We start with a helical minibinder of 85 residues, set against an integrating conjugative element protein from Gilvimarinus.

Here is the target: MKRIATLLIALLCQETLGQSPETIADFGGNPFLKTPEIKLTPPRRDAYLNDHFPVHTPSMSPGRIRGGDLPLPHETAKLHPSFFVMGYDNYSVQWVSAHKQKLVEASAKGFVVNVESAAQLQQLRSILKPLTLIAAPGSSFTELWGVQHYPFFVHQGVLTQ

And here is the starting design: SEEEELKEELEEEAEELISEAIDIMMNSDKSSLEKIKKIREKMDKIREKMEAAGLNMPYYNELYKELQATAIMIRIDVMAAEKKQ

Modelled complex:
């Protein structure tokens, strides 16, 4: 079995995986050693990240949401689990950091709706541990609820900032 | 050893599920919700076995949570599309 090689590929992300000289060093001139197709690595998280960015949501920007808590339409009260929405700006980071305990307690998933690269998303993940963040366009939030600003938290059918 | 073989089998299963999960997230839509449900159920079972065996796979646990987030976003997008109709 080749589990050790598979584990090394999984443990050695793009930054640490040796597509290094070691994997190439002894292939020259040996007719029985074909350069293996790099299909031995699973579909790479790097490929997902590279093709996914940038993520833009023109209908939304950082800012205050006026009018206090917004009860959402009845059909959206069934959305589970809870979630929050943010961008790559300082206002978002400060707000999420200030509310981190309640977001963690709610098991809320985070959507980063304006972010330029995988590196920016990874920076947010590092700062905001242990929160779960994915990048996704957020136009649906505006279409459904008329909201034009983030950050905000949706919990038990209520949108709050 | 027998213990080492069990760990290897669990790691192989976990890596197959990781690859499957990444494929789903790369091209997700409404039809992906059932796939996400099924893969998360499989991931739950393997996670329980890995915990019992003392395996720590933080990337696996993070990917599970990202699948949860993906499913939420798909449902929101479907709701928005249906509202426009």

The binder sits mainly on its third helix. In the middle of that helix, its I72, M73 and I76 rest on a largely hydrophobic patch that includes the target's P81, F83, F111 and F141. Salt bridges flank this patch, one from binder E66 to target R125 and another from binder K84 to target E143. The first helix contributes less, with I22 against the target's R45 and M26 against its Y48.

Keep in mind that every structure and effect we discuss comes from a prediction model, and real binding may differ. Each variant is made from the best design so far, which we will call the incumbent, and is compared with it.

Take K84N, near the end of the third helix. The complex with this binder is likely no different in tightness from the one with the incumbent. The lysine forms a salt bridge with target E143, which the shorter, neutral asparagine only brushes. The binder also moves a little, and its Y59 gains a hydrogen bond to target R45. Either that compensates, or the salt bridge is worth little to begin with. We keep the lysine.

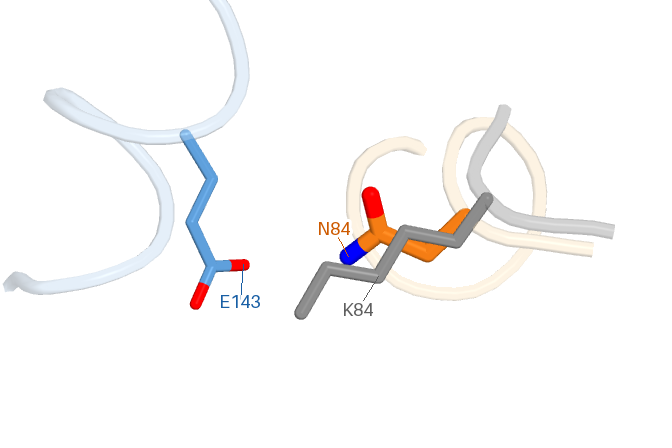
K84N beside target E143, with the old side chain in gray, the new one in orange and the target in blue, as in all the close-ups. Only one of the repeated predictions is pictured each time, with dashes for its possible hydrogen bonds; the text follows the consensus of the predictions, so the two can differ.

Now K7T, early in the first helix. Predicted affinity for the target is reduced. The lysine has no lasting contact with the target, whereas the threonine meets target I38 in a somewhat altered pose. A new contact, then, need not be a gain. Threonine branches close to the backbone and suits a helix less well than lysine, which may matter, but the contacts do not explain the loss. The incumbent stays.

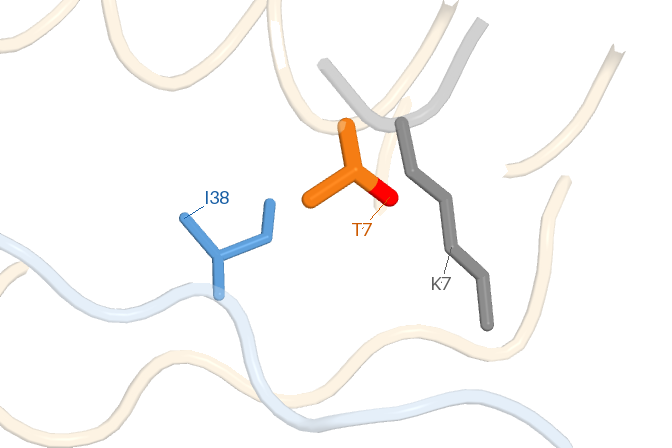
K7T and target I38, with the old binder laid onto the new pose.

What happens with I72K, in the middle of the third helix? Predicted binding goes down sharply. The isoleucine nestles among the target's P81, F83, K109 and F111. The lysine finds no stable partner, and the binder adopts a different pose altogether. Presumably the old site would force a positive charge to shed its water among nonpolar rings, next to a target lysine of the same charge. This replacement is dropped.

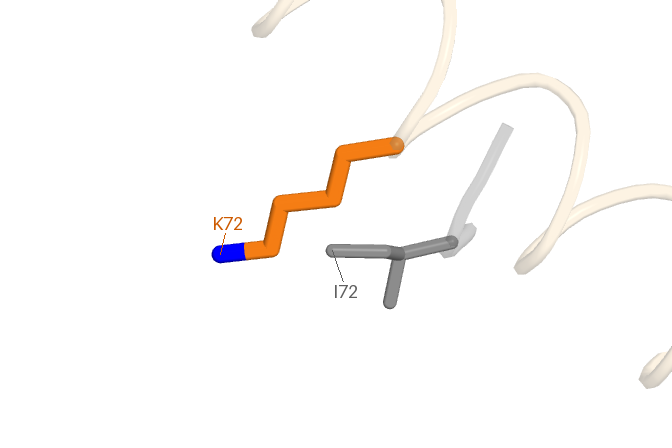
I72K, with the old binder laid onto the new pose and no target residue close enough to draw.

After Y59W, toward the start of the third helix, the binder is expected to hold the target more loosely than the incumbent does. The tyrosine makes no consistent contact here, while the larger tryptophan reaches target I38 and the binder shifts. As with K7T, touching I38 accompanies a poorer outcome, though that does not establish it as the cause. Tyrosine stays.

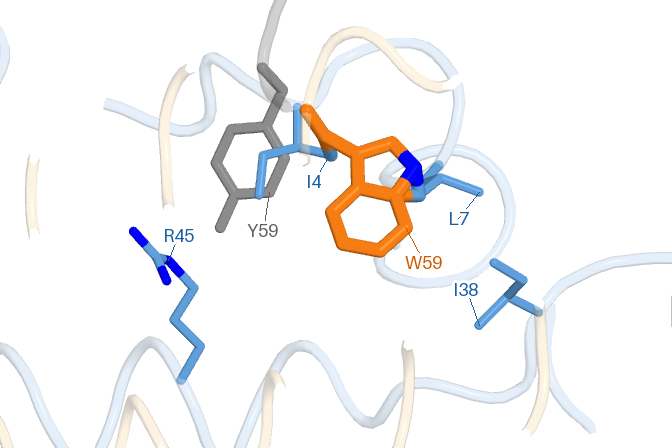
Y59W with target I4, L7, I38 and R45.

Taken alone, the K83R variant may well bind as tightly as the incumbent, according to the model. At this end of the third helix, the lysine lies against target L144 and donates a hydrogen bond to its backbone. Arginine does both as well, despite some movement of the binder. Two long, positive side chains seem able to do the same job, and the incumbent stands.

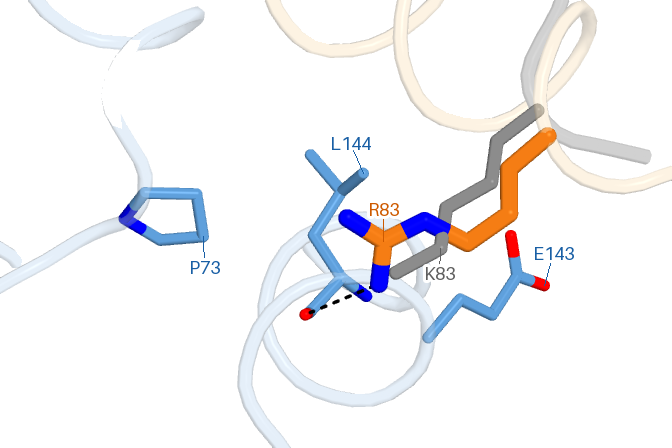
K83R near target P73, E143 and L144.

With E9A, in the first helix, the modelled complex is likely about as tight as the incumbent's. Neither glutamate nor alanine engages the target, although the pose moves somewhat. Alanine is comfortable in a helix, and the lost charge has no partner across the interface, so there is apparently little at stake. We are still on the starting design.

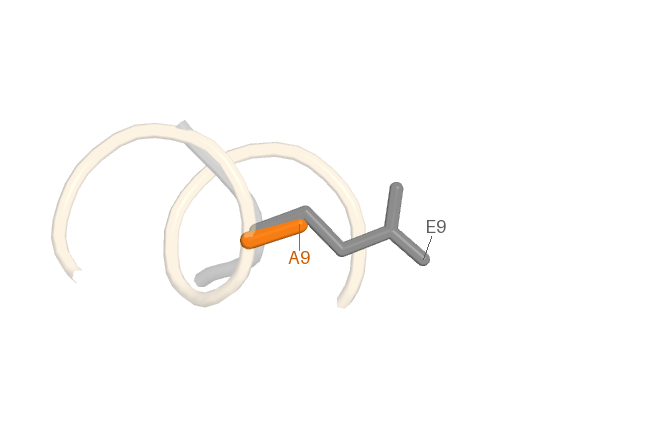
E9A, with the old binder laid onto the new pose and no target residue within drawing range.

Further along the first helix comes D23S, and predicted affinity is improved. The aspartate has no regular contact, and the serine only grazes target H52. The larger changes are elsewhere, as the binder resettles. Its M26 leaves target Y48 and its S19 moves against that ring, while its E12 comes to lie on target R45 and its E15 forms a salt bridge with the same arginine.

We can infer that a small, neutral residue at position 23 lets the first helix seat better, with the benefit coming mostly through other side chains. D23S is carried forward, and this variant becomes the incumbent.

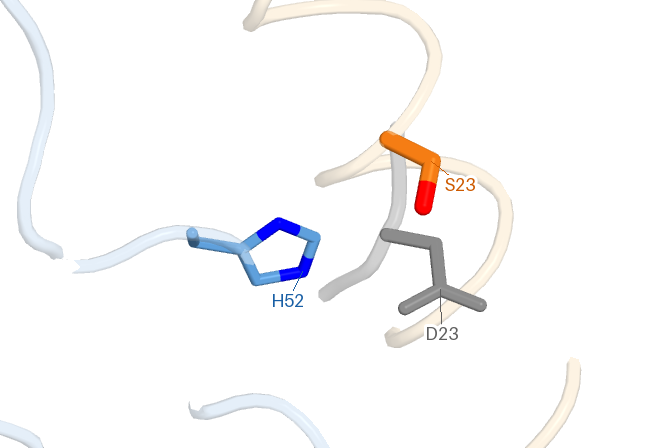
D23S and target H52, with the old binder laid onto the new pose.

On that background we make E12D, also in the first helix, and computed binding goes up. The glutamate merely rests against target R45, whereas the aspartate forms a salt bridge with it. The binder's E11 gains a salt bridge to R45 too, and its Y59 now leans on that side chain.

Notice that the charge has not changed. Aspartate is one methylene shorter, which plausibly puts the carboxylate where the arginine can pair with it while also reaching other acids. The incumbent now carries D23S/E12D.

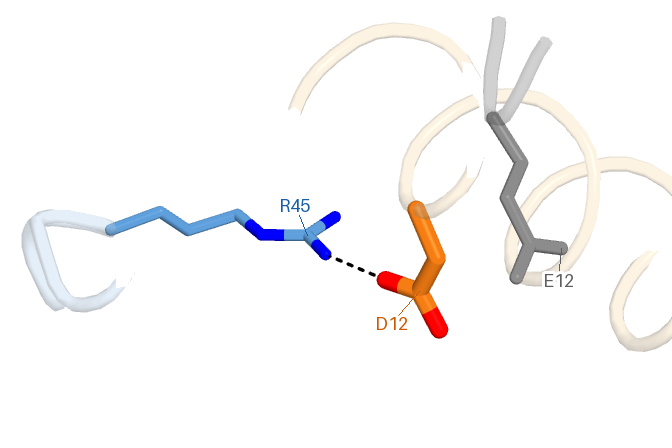
E12D beside target R45.

Back on the third helix, after I72F the binder is predicted to hold on about as tightly as the incumbent. In the current pose the isoleucine touches the target's P81, K109 and F111. Phenylalanine keeps P81 and F111, gives up K109, and adds H80 and F83, while binder I76 loses its own contact with target F83. This looks like a redistribution of packing. Set beside I72K, it suggests that nonpolar character matters more here than exact shape. We retain isoleucine.

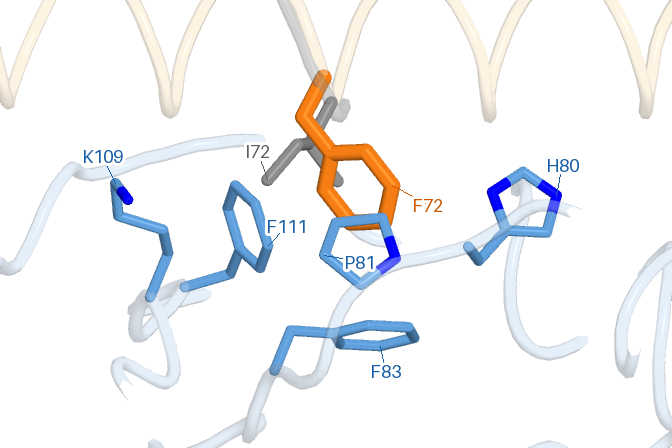
I72F among target H80, P81, F83, K109 and F111.

The D77S variant, on the same helix, may well match the incumbent in predicted binding. Aspartate makes a hydrogen bond with target S140, and the shorter serine only just reaches that residue. Perhaps water satisfies these polar groups almost as well as they satisfy each other. The incumbent is unchanged.

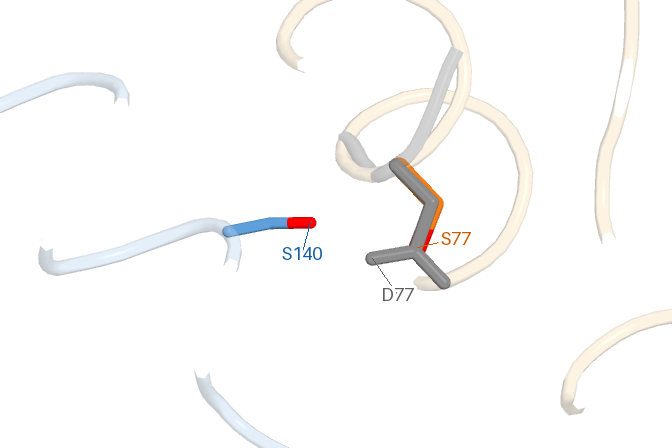
D77S next to target S140.

With I18V, in the first helix, the modelled complex is likely neither tighter nor looser than the incumbent's. Isoleucine lies against target Y48, and so does valine, with one carbon fewer. Either branched, nonpolar side chain seems enough to meet the ring, and we stay with isoleucine.

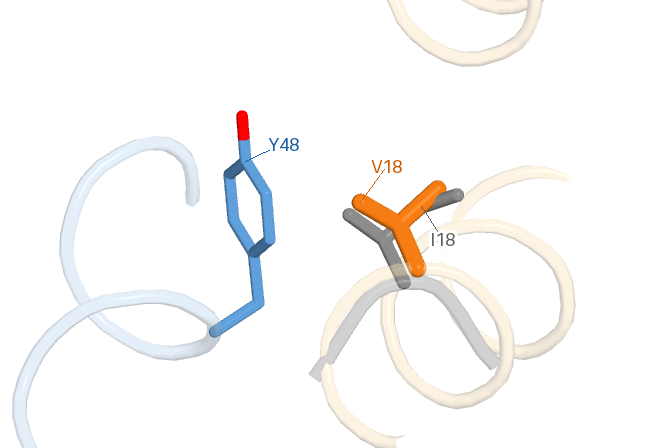
I18V against target Y48.

For A80V, late in the third helix, expected affinity is essentially unchanged. Alanine fits against the target's S140 and L144, and valine adds E143. But binder K83 loses its hydrogen bonds to the backbone of target E143 and L144, and binder K84 no longer lies against E143. The extra bulk may gain about as much as it costs the neighbors. Alanine remains.

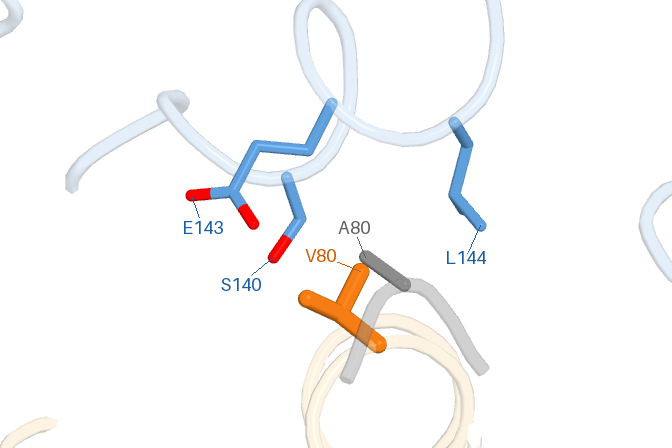
A80V with target S140, E143 and L144.

Next door, with M79T, predicted binding stays put. The long methionine reaches the target's T76 and L144, both of which threonine only skims. Binder K83 again loses its hydrogen bonds to the target backbone. The contacts alone would suggest a loss, so this end of the helix appears fairly forgiving. We keep methionine.

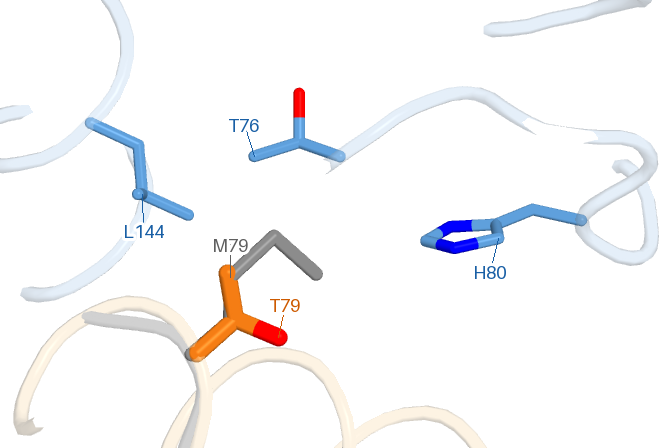
M79T near target T76, H80 and L144.

After I22S, in the first helix, the model has the binder holding on about as firmly as the incumbent. The isoleucine by now sits against target H52. Serine keeps that contact and adds a hydrogen bond. Histidine offers both a flat ring and polar nitrogens, so the new bond may offset the nonpolar surface given up. The replacement is not taken forward.

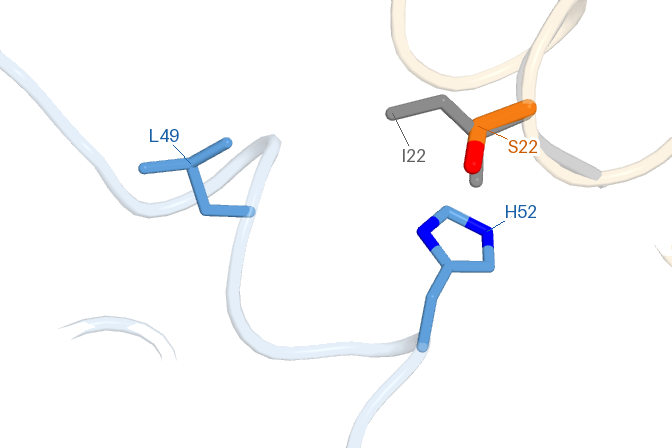
I22S with target L49 and H52.

On its own, A69G in the third helix may well leave modelled binding level with the incumbent's. The alanine methyl touches the target's K109 and I134. Glycine comes only lightly into contact with those two and with target F111, and binder E66 loses its packing against I134. Glycine also tends to loosen a helix, yet no clear penalty appears, and the contacts do not tell us why. Alanine stays.

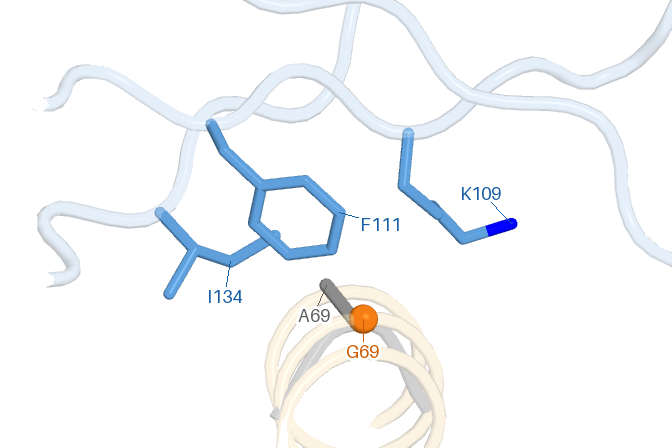
A69G facing target K109, F111 and I134.

The best design overall is therefore D23S/E12D. Its predicted binding is far better than that of the starting design, and the model is confident about its interface.

Here is its sequence: SEEEELKEELEDEAEELISEAISIMMNSDKSSLEKIKKIREKMDKIREKMEAAGLNMPYYNELYKELQATAIMIRIDVMAAEKKQ

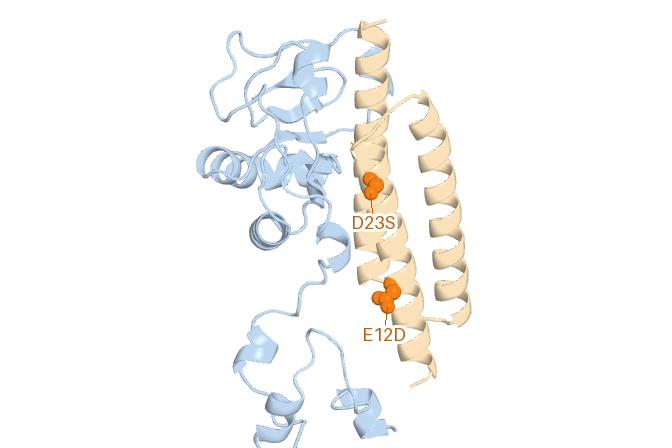
The whole final complex, with the target in pale blue, the binder in pale orange and the side chains changed from the start as orange spheres.

So what does this target want? The predictions favor a nonpolar face on the binder's third helix, with I72, M73 and I76 covering the target's P81, F83, F111 and F141. Position 72 accepts isoleucine or phenylalanine. Positions 73 and 76 were not varied, so their case rests on contacts alone, as does that of binder E66, which bonds to the target's R125 and Y48.

They also favor a first helix seated along the target's R45, Y48 and H52. The binder's E11, D12 and E15 surround the arginine with negative charge, and aspartate does better than glutamate at 12. A branched nonpolar residue at 18 meets Y48, S19 hydrogen bonds to H52 and the backbone of Y48, and serine is preferred to aspartate at 23. Binder positions 22, 69, 77, 79, 80, 83 and 84 each tolerate the replacement tried, though only one at a time was examined.

What the predictions argue against is, above all, lysine at binder position 72, and to a lesser degree threonine at 7 or tryptophan at 59, even though those two each add a contact with the target.